The site on this HTH asnC-type domain-containing protein from Dialister posed a mixed chemical problem. Its helices and adjoining loop presented charged side chains, which need polar partners if buried, close beside aromatic and aliphatic ones that suit nonpolar cover. An antibody Fv had to accommodate both.

Target: MIPKELDDTDRKIIKELKKNSRISMTELGKKVFMTGQAAKNRLERLQDLGVVERYTVNVNCPVFGYTVHGLFTLRLEEDRVADFYRFVHTTEFHILHCYETETGTVFIDAHFQSEEKRDAFLQVLSAYGSCRLHRVVKEIHGIHPVDE

Starting Fv: VH: EVQLQESGPSLVKPSQTLSLTCSVTGDSVSSGSWSWIRKFPGNKLEYMGYISYSGSTYYHPSLKSRISITRDTSKNQHYLQLSSVTTEDTATYYCANGIPYYWGEGTLVTVSA VL: DIVLTQSPATLSVTPGDSVSLSCRASQSVALLLHWYQQKSHESPRLLIKYATTLESGIPSRFSGSGSGTDFTLSINSVETEDFGMYFCQQGFKSPYTFGGGTKLEIK

The two are predicted to dock like this:
């Protein structure tokens, strides 16, 4: 089913959730000029439509010992693609992002509990193709929840 | 903790389709990869295939024409179908998660007339 | 297919002994080699992942070593609950194969 465009109320609901996803339905209703129950019903519809997918939290990874950050570029050998996908699908390595581009280059963003574990990850990636580690020295800007 | 439980028939006749269900608790079928492994008489293990969190599948090349692995995220279950079975498909069938990290209890399926 | 050859096929030991189980691959599987234990009437249990990493909840008397083609599972001071079958498995290249197993039994 293809839903119609989001209306202004839908956009307000989404914006308020981005600010505070633990907002009560009563308070959300006040901000969007409806009852708490009506706001809840609207939100449930947005979830049913797939507009609101799920609630998550940003975790302070260093608290759990994930203090080492690695960015990797990998050129997959063509006959290794399916095996690499299985590796990504089944691994417990803390991969934040893994993207394949139109040129076939894979970009991997991962956190590690030690440099030893990061280097082990690099060794595993090298089994699938030409791989390069890019050590992160500074994060200038990240993909974060909207601050607005 | 993740727990997996296989269910289905223990006896199947040759040429029929073997159908097994894996019920998962403690994790969501939509968030990991889910596989089937079988153990033949004589302790030989075979990794049959998996279904990923995105719905992508992998099948062992020797089974590709006869195997289907599917899932139902609303029931938190995944399924094995193996068509055209022979007595050589007699084995203990395990569902599993990951590389695998967790294995089900296993269910013996005998194929005989 | 990548063949994993486990040796010995059977190993008889007394509790308290230290043992090493071998898994050799017909071609390199890098670090993508995992070890499982299966006791009688139980399902397999993961012991070691990626050749050397101990799975959470597994006693520290278990350890893994090796890379490429030669891998070893070591048990320091075998306990009575350790008797059973041990399998290696490679996740490097399809089809993802298992070794034939080593039976660890009481002498």
């Amino acid at each position: 089913m293809i839903p119609k465009e989001l209306d202004d109320t839908d956009r307000k609901i989404i914006k308020e959730l981005k600010k505070n996803s633990r907002i009560s339905m009563t308070e959300l209703g006040k901000k969007v000029f409806m009852t708490g129950q009506a706001a809840k019903n609207r939100l449930e519809r947005l979830q049913d439509l797939g507009v609101v997918e799920r609630y998550t939290v940003n975790v302070n990874c260093p608290v759990f010992g994930y203090t080492v950050h690695g960015l990797f570029t990998l050129r997959l050998e063509e006959d290794r693609v399916a095996d690499f996908y299985r590796f990504v699908h089944t691994t417990e390595f803390h991969i934040l992002h893994c993207y394949e581009t139109e040129t076939g280059t894979v970009f991997i963003d991962a956190h590690f509990q030690s440099e030893e574990k990061r280097d082990a990850f690099l060794q595993v990636l090298s089994a699938y193709g030409s791989c390069r580690l890019h050590r992160v020295v500074k994060e200038i800007h990240g993909i974060h929840p909207v601050d607005e | 903790e993740v727990q997996l439980q296989e269910s289905g028939p223990s006896l199947v006749k040759p040429s029929q389709t073997l159908s097994l269900t894996c019920s998962v608790t403690g994790d969501s079928v939509s968030s990991g990869s889910w596989s089937w492994i079988r153990k033949f008489p004589g302790n030989k293990l075979e990794y049959m295939g998996y279904i990923s969190y995105s719905g992508s599948t992998y099948y062992h090349p020797s089974l590709k024409s006869r195997i289907s692995i599917t899932r139902d995220t609303s029931k938190n279950q995944h399924y094995l179908q193996l068509s055209s079975v022979t007595t050589e498909d007699t084995a203990t069938y395990y569902c599993a998660n990951g590389i695998p990290y967790y294995w089900g209890e296993g269910t013996l399926v005998t194929v005989s007339a | 297919d990548i063949v994993l050859t486990q040796s010995p096929a059977t190993l008889s030991v007394t509790p308290g002994d230290s043992v090493s189980l071998s898994c050799r691959a017909s071609q390199s599987v890098a670090l993508l080699l995992h070890w499982y234990q299966q006791k009688s009437h139980e399902s397999p249990r993961l012991l070691i992942k990626y050749a050397t990493t101990l799975e959470s909840g597994i006693p520290s008397r278990f350890s893994g070593s090796g890379s490429g083609t030669d891998f070893t599972l070591s048990i320091n001071s075998v306990e009575t609950e350790d008797f059973g079958m041990y399998f290696c498995q490679q996740g490097f290249k399809s089809p993802y194969t298992f070794g034939g197993g080593t039976k660890l039994e009481i002498k």

All structures and outcomes here were computed, with binding predicted from a model's scoring of the interface. H: and L: mark the antibody's heavy and light chains, each numbered sequentially, and unprefixed residues are the target's. The starting Fv was the first working design.

## Trial 1

The edit was L:phenylalanine 92 to alanine, removing a CDR-L3 ring that lay against Arg80 and Ala127. Predicted affinity held level, and the working design stayed. Alanine lost that packing but kept the backbone hydrogen bond to Arg80, suggesting that the ring added little here.

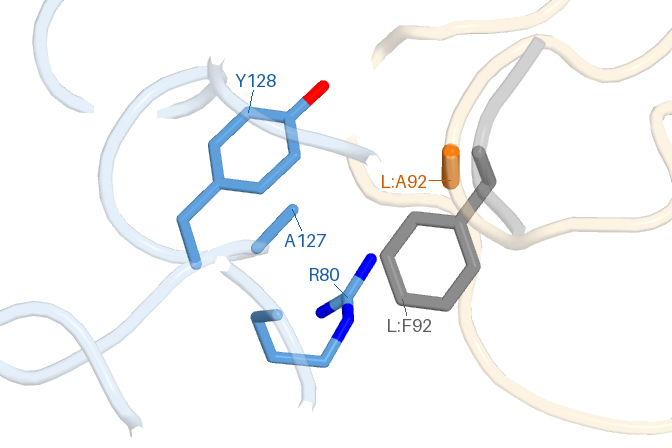
L:phenylalanine 92 to alanine beside Arg80, Ala127 and Tyr128, with the old side chain gray, the new one orange and target residues blue. Only one of the repeated predictions is pictured each time, with dashes for its possible hydrogen bonds; some don't hold up in repeat predictions, and the text doesn't count them.

## Trial 2

H:serine 52 to aspartate put a charge where CDR-H2 touched His89. The score hardly moved, so serine remained. Aspartate found no stable partner and H:Tyr50 lost His89, though a new backbone hydrogen bond from H:Gly98 to Arg86 may have compensated.

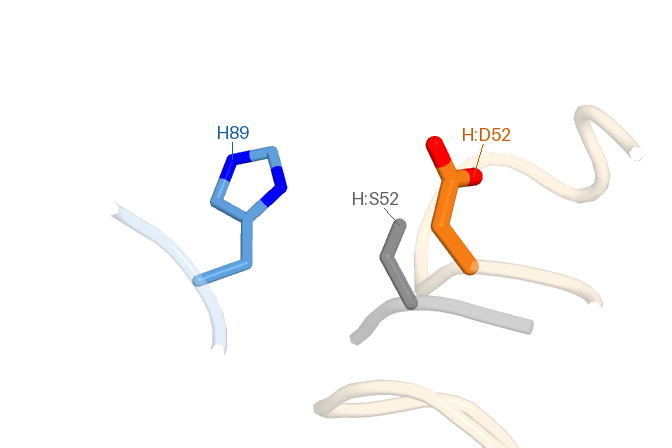
H:serine 52 to aspartate near His89.

## Trial 3

Three edits came together: H:tyrosine 53 to phenylalanine, L:alanine 30 to glutamate and L:serine 94 to threonine. The old residues had respectively leaned on His89, grazed Ala127 and hydrogen-bonded to Asp83 through the backbone. Predicted affinity fell sharply, and the set was discarded. The complex could not be modelled reliably, leaving no contacts to explain the loss.

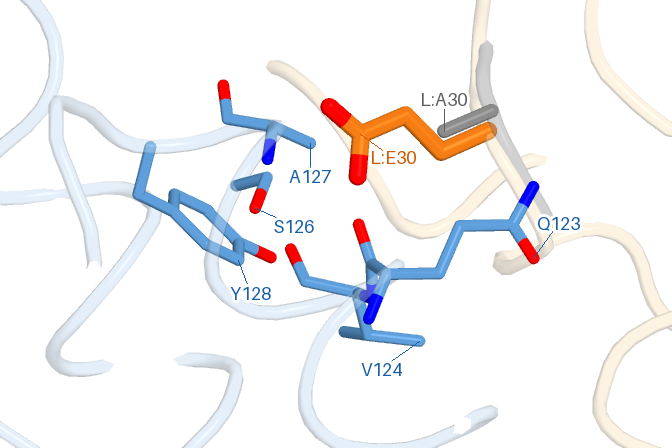
L:alanine 30 to glutamate, laid onto the earlier pose, beside Gln123, Val124, Ala127 and Tyr128.

## Trial 4

H:glycine 98 to methionine, at the edge of Thr90, joined L:phenylalanine 92 to tyrosine, against Arg80 and Ala127, and L:serine 94 to threonine, beside Asp83. A large predicted loss ruled these out, again with an uncertain pose. Threonine was common to both losses, so its branched side chain may fit poorly, but it was never tested alone.

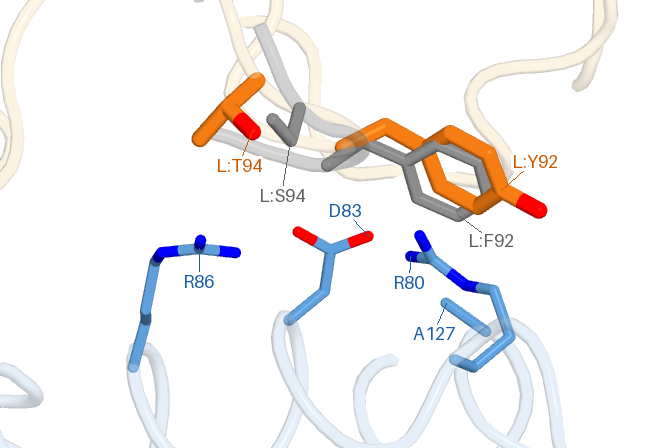
L:phenylalanine 92 to tyrosine and L:serine 94 to threonine near Arg80, Asp83, Arg86 and Ala127.

## Trial 5

H:serine 56 to valine altered a CDR-H2 residue with no lasting target contact. Predicted affinity rose, and this became the working design. Valine reached His89, probably offering its ring a better nonpolar surface than serine could. H:Ser33 and H:Tyr50 also settled against Thr90, and H:Tyr58 against Arg86, although CDR-H3 lost hydrogen bonds to Arg86 and Thr90.

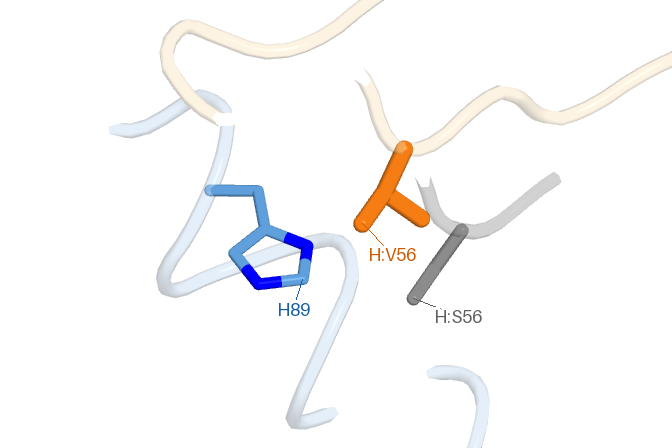
H:serine 56 to valine beside His89.

## Trial 6

L:leucine 32 to methionine changed the CDR-L1 side chain resting on Tyr128. The variant was inferior by the score and was dropped. Methionine met Phe87 instead, and the heavy chain's newly gained packing on Thr90 and that of H:Tyr58 on Arg86 disappeared. Leucine's compact branch may have seated the Fv better than a flexible chain did.

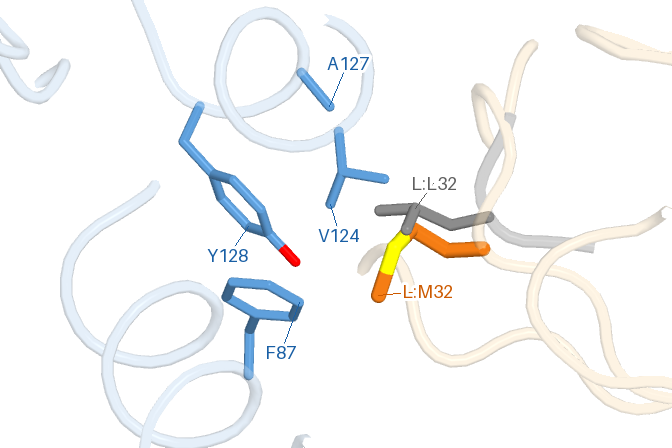
L:leucine 32 to methionine among Phe87, Val124, Ala127 and Tyr128.

## Trial 7

This trial combined H:serine 33 to alanine, against Thr90; H:serine 54 to asparagine, which had no regular partner; and L:leucine 31 to isoleucine, against Gln123. A predicted gain carried all three into the working design. Alanine kept Thr90, asparagine brushed His89, and isoleucine covered Val124 as well as Gln123. H:Tyr101 engaged Glu92 while H:Ile99 loosened from Thr90. Better nonpolar fit was a plausible cause, though no edit could be credited individually.

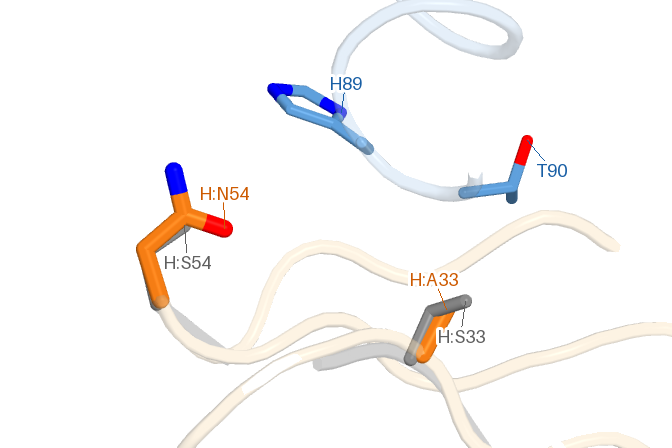
H:serine 33 to alanine and H:serine 54 to asparagine near His89 and Thr90.

## Trial 8

H:glycine 32 to serine accompanied L:lysine 93 to tyrosine and L:serine 94 to tyrosine. The glycine had skimmed His89, the lysine had skimmed Arg80 and Asp83, and the serine's backbone had bonded to Asp83. Predicted affinity fell, and none was kept. The new tyrosines lay against Arg80 and Arg86 respectively, but H:Ser32 made no firm contact, and H:Tyr53 and H:Val56 left His89. Uncovering the histidine perhaps cost more than the added rings supplied.

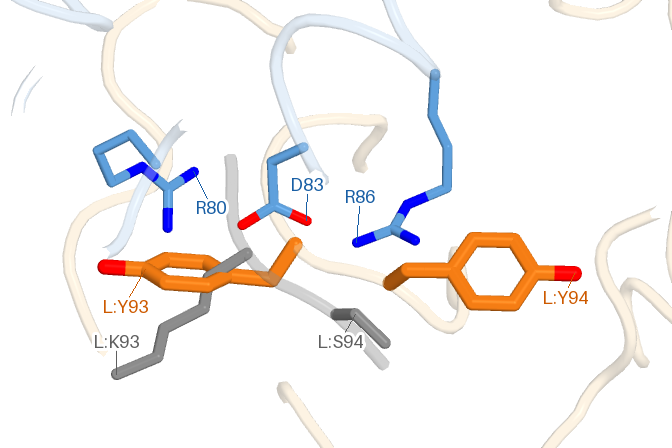
L:lysine 93 and L:serine 94, both to tyrosine, near Arg80, Asp83 and Arg86.

## Trial 9

The edits were H:tyrosine 50 to glutamine, L:leucine 32 to glycine and L:phenylalanine 92 to leucine. The tyrosine had spanned Arg86, His89 and Thr90, the leucine Ala127 and Tyr128, and the phenylalanine Arg80 and Ala127. The variant was far inferior by the score and was set aside. No dependable pose emerged, possibly because both chains gave up nonpolar surface at once.

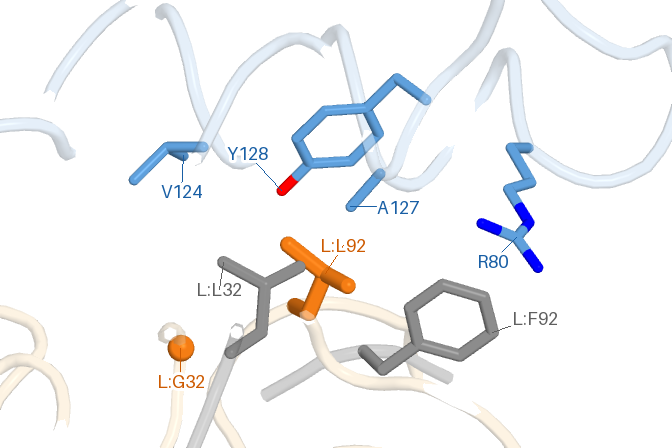
L:phenylalanine 92 to leucine and L:leucine 32 to glycine near Arg80, Val124, Ala127 and Tyr128.

## Trial 10

H:tyrosine 101 to valine replaced a CDR-H3 residue that lay on Glu92 and hydrogen-bonded to its backbone. With predicted affinity essentially unchanged, tyrosine stayed. Valine scarcely reached Glu92, while H:Ile99 regained Thr90, so the tyrosine's contacts appeared replaceable.

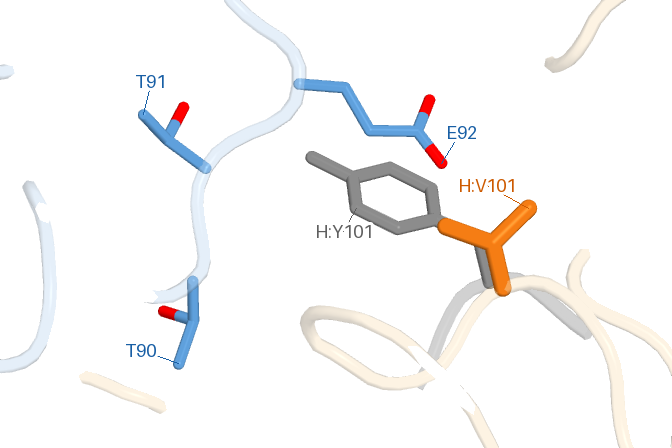
H:tyrosine 101 to valine beside Thr90, Thr91 and Glu92.

## Trial 11

H:glycine 98 to aspartate, bordering Thr90, came with H:tyrosine 101 to leucine, on Glu92, and L:phenylalanine 92 to isoleucine, on Arg80 and Ala127. The result was a predicted loss, and the working design stood. Aspartate formed a salt bridge with Arg86, isoleucine reached Val124, Ala127 and Tyr128, and leucine lost Glu92. The pose shifted, however, taking H:Ala33 and H:Tyr50 off Thr90, which may have outweighed the new contacts.

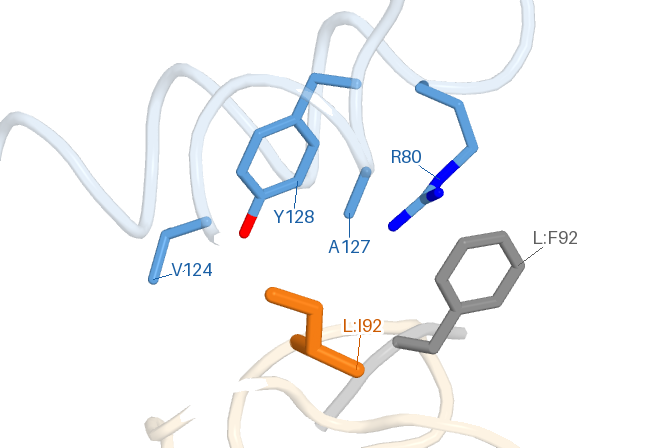
L:phenylalanine 92 to isoleucine among Arg80, Val124, Ala127 and Tyr128.

## Trial 12

H:tyrosine 101 to glutamate revisited the residue packed against Glu92 and bonded to its backbone. Predicted affinity declined, so the edit was rejected. The new carboxylate sat close to that of Glu92. Since neutral valine had been tolerated, charge repulsion was a likelier cause than loss of the ring.

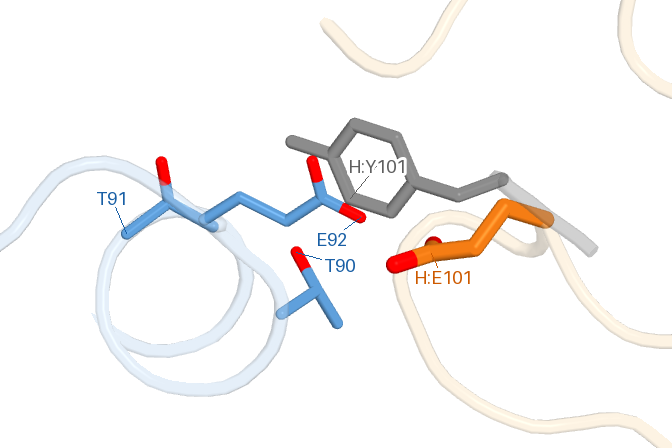
H:tyrosine 101 to glutamate beside Thr90, Thr91 and Glu92.

## Trial 13

H:isoleucine 99 to alanine, L:alanine 30 to lysine and L:serine 94 to alanine were made together. The old residues had respectively grazed Thr90, rested on Ala127 and bonded to Asp83 through the backbone. Superior by the score, the variant became the working design. H:Ala99 made a backbone-to-backbone hydrogen bond with Thr90, while the light-chain positions kept their contacts. A smaller side chain may have let CDR-H3 approach more closely, but the three effects were not separated.

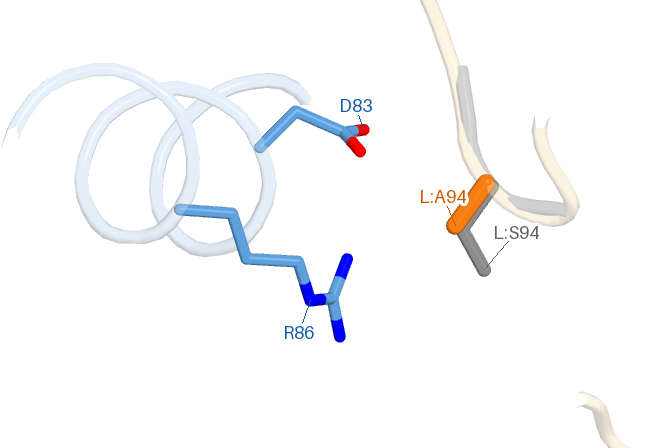
L:serine 94 to alanine near Asp83 and Arg86.

## Trial 14

H:valine 56 to serine, on His89, was combined with L:leucine 32 to methionine, on Ala127 and Tyr128, and L:tyrosine 50 to methionine, on Phe93 and Val124. Predicted affinity dropped steeply, and the edits were not retained. Serine let go of His89, L:Met32 touched Phe87, Val124 and Tyr128, and L:Met50 only brushed Phe87. The first two residues had each been less favorable in single-edit comparisons, and losing the tyrosine's packing may have added to the cost.

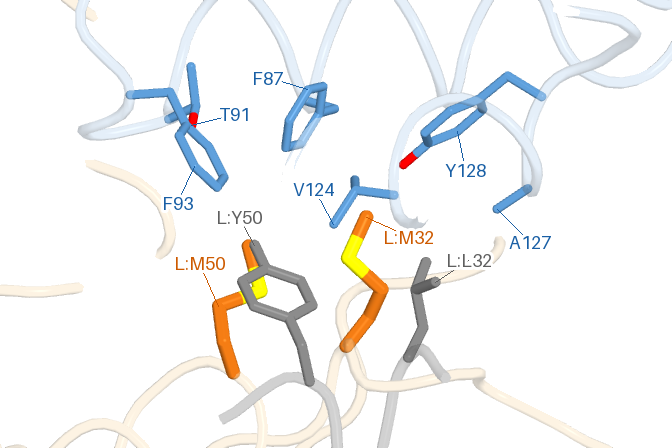
L:leucine 32 and L:tyrosine 50, both to methionine, near Phe87, Phe93, Val124 and Tyr128.

## What the target favored

The best design came from trial 13 and included the edits of trials 5 and 7. It was far superior to the start by the score, with a confidently modelled interface.

Final Fv: VH: EVQLQESGPSLVKPSQTLSLTCSVTGDSVSSGAWSWIRKFPGNKLEYMGYISYNGVTYYHPSLKSRISITRDTSKNQHYLQLSSVTTEDTATYYCANGAPYYWGEGTLVTVSA VL: DIVLTQSPATLSVTPGDSVSLSCRASQSVKILLHWYQQKSHESPRLLIKYATTLESGIPSRFSGSGSGTDFTLSINSVETEDFGMYFCQQGFKAPYTFGGGTKLEIK

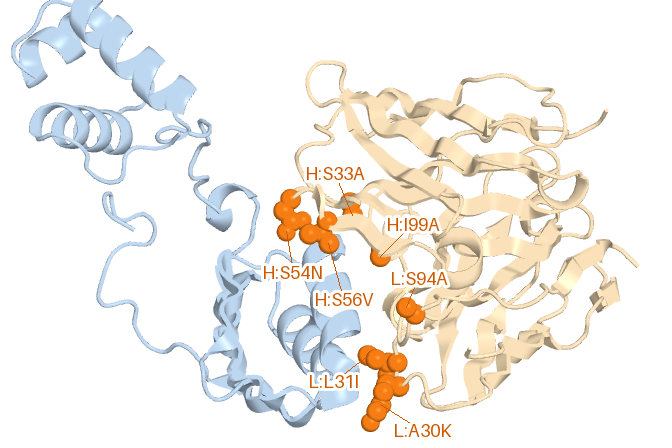
The final complex, with the target pale blue, the binder pale orange and side chains differing from the start as orange spheres.

The predictions favored nonpolar and aromatic cover for Arg86, His89 and Thr90, supplied by H:Tyr50, H:Tyr53, H:Tyr58 and H:Val56, the only gain isolated to one edit. Alanines at H:33 and H:99 suited Thr90. Across the site, branched L:Ile31 and L:Leu32, with aromatic L:Tyr50, covered Phe93, Gln123, Val124, Ala127 and Tyr128.

Polar partners completed the modelled interface: L:Lys49 and H:Tyr102 for Glu92, L:Tyr96 for Asp83, and the backbone at L:92 and L:94 for Arg80 and Asp83. The predictions argued against an acid at H:101 and methionine at L:32 and, less certainly, against residues larger than serine at L:94 or new contacts made at the expense of packing on His89 and Thr90.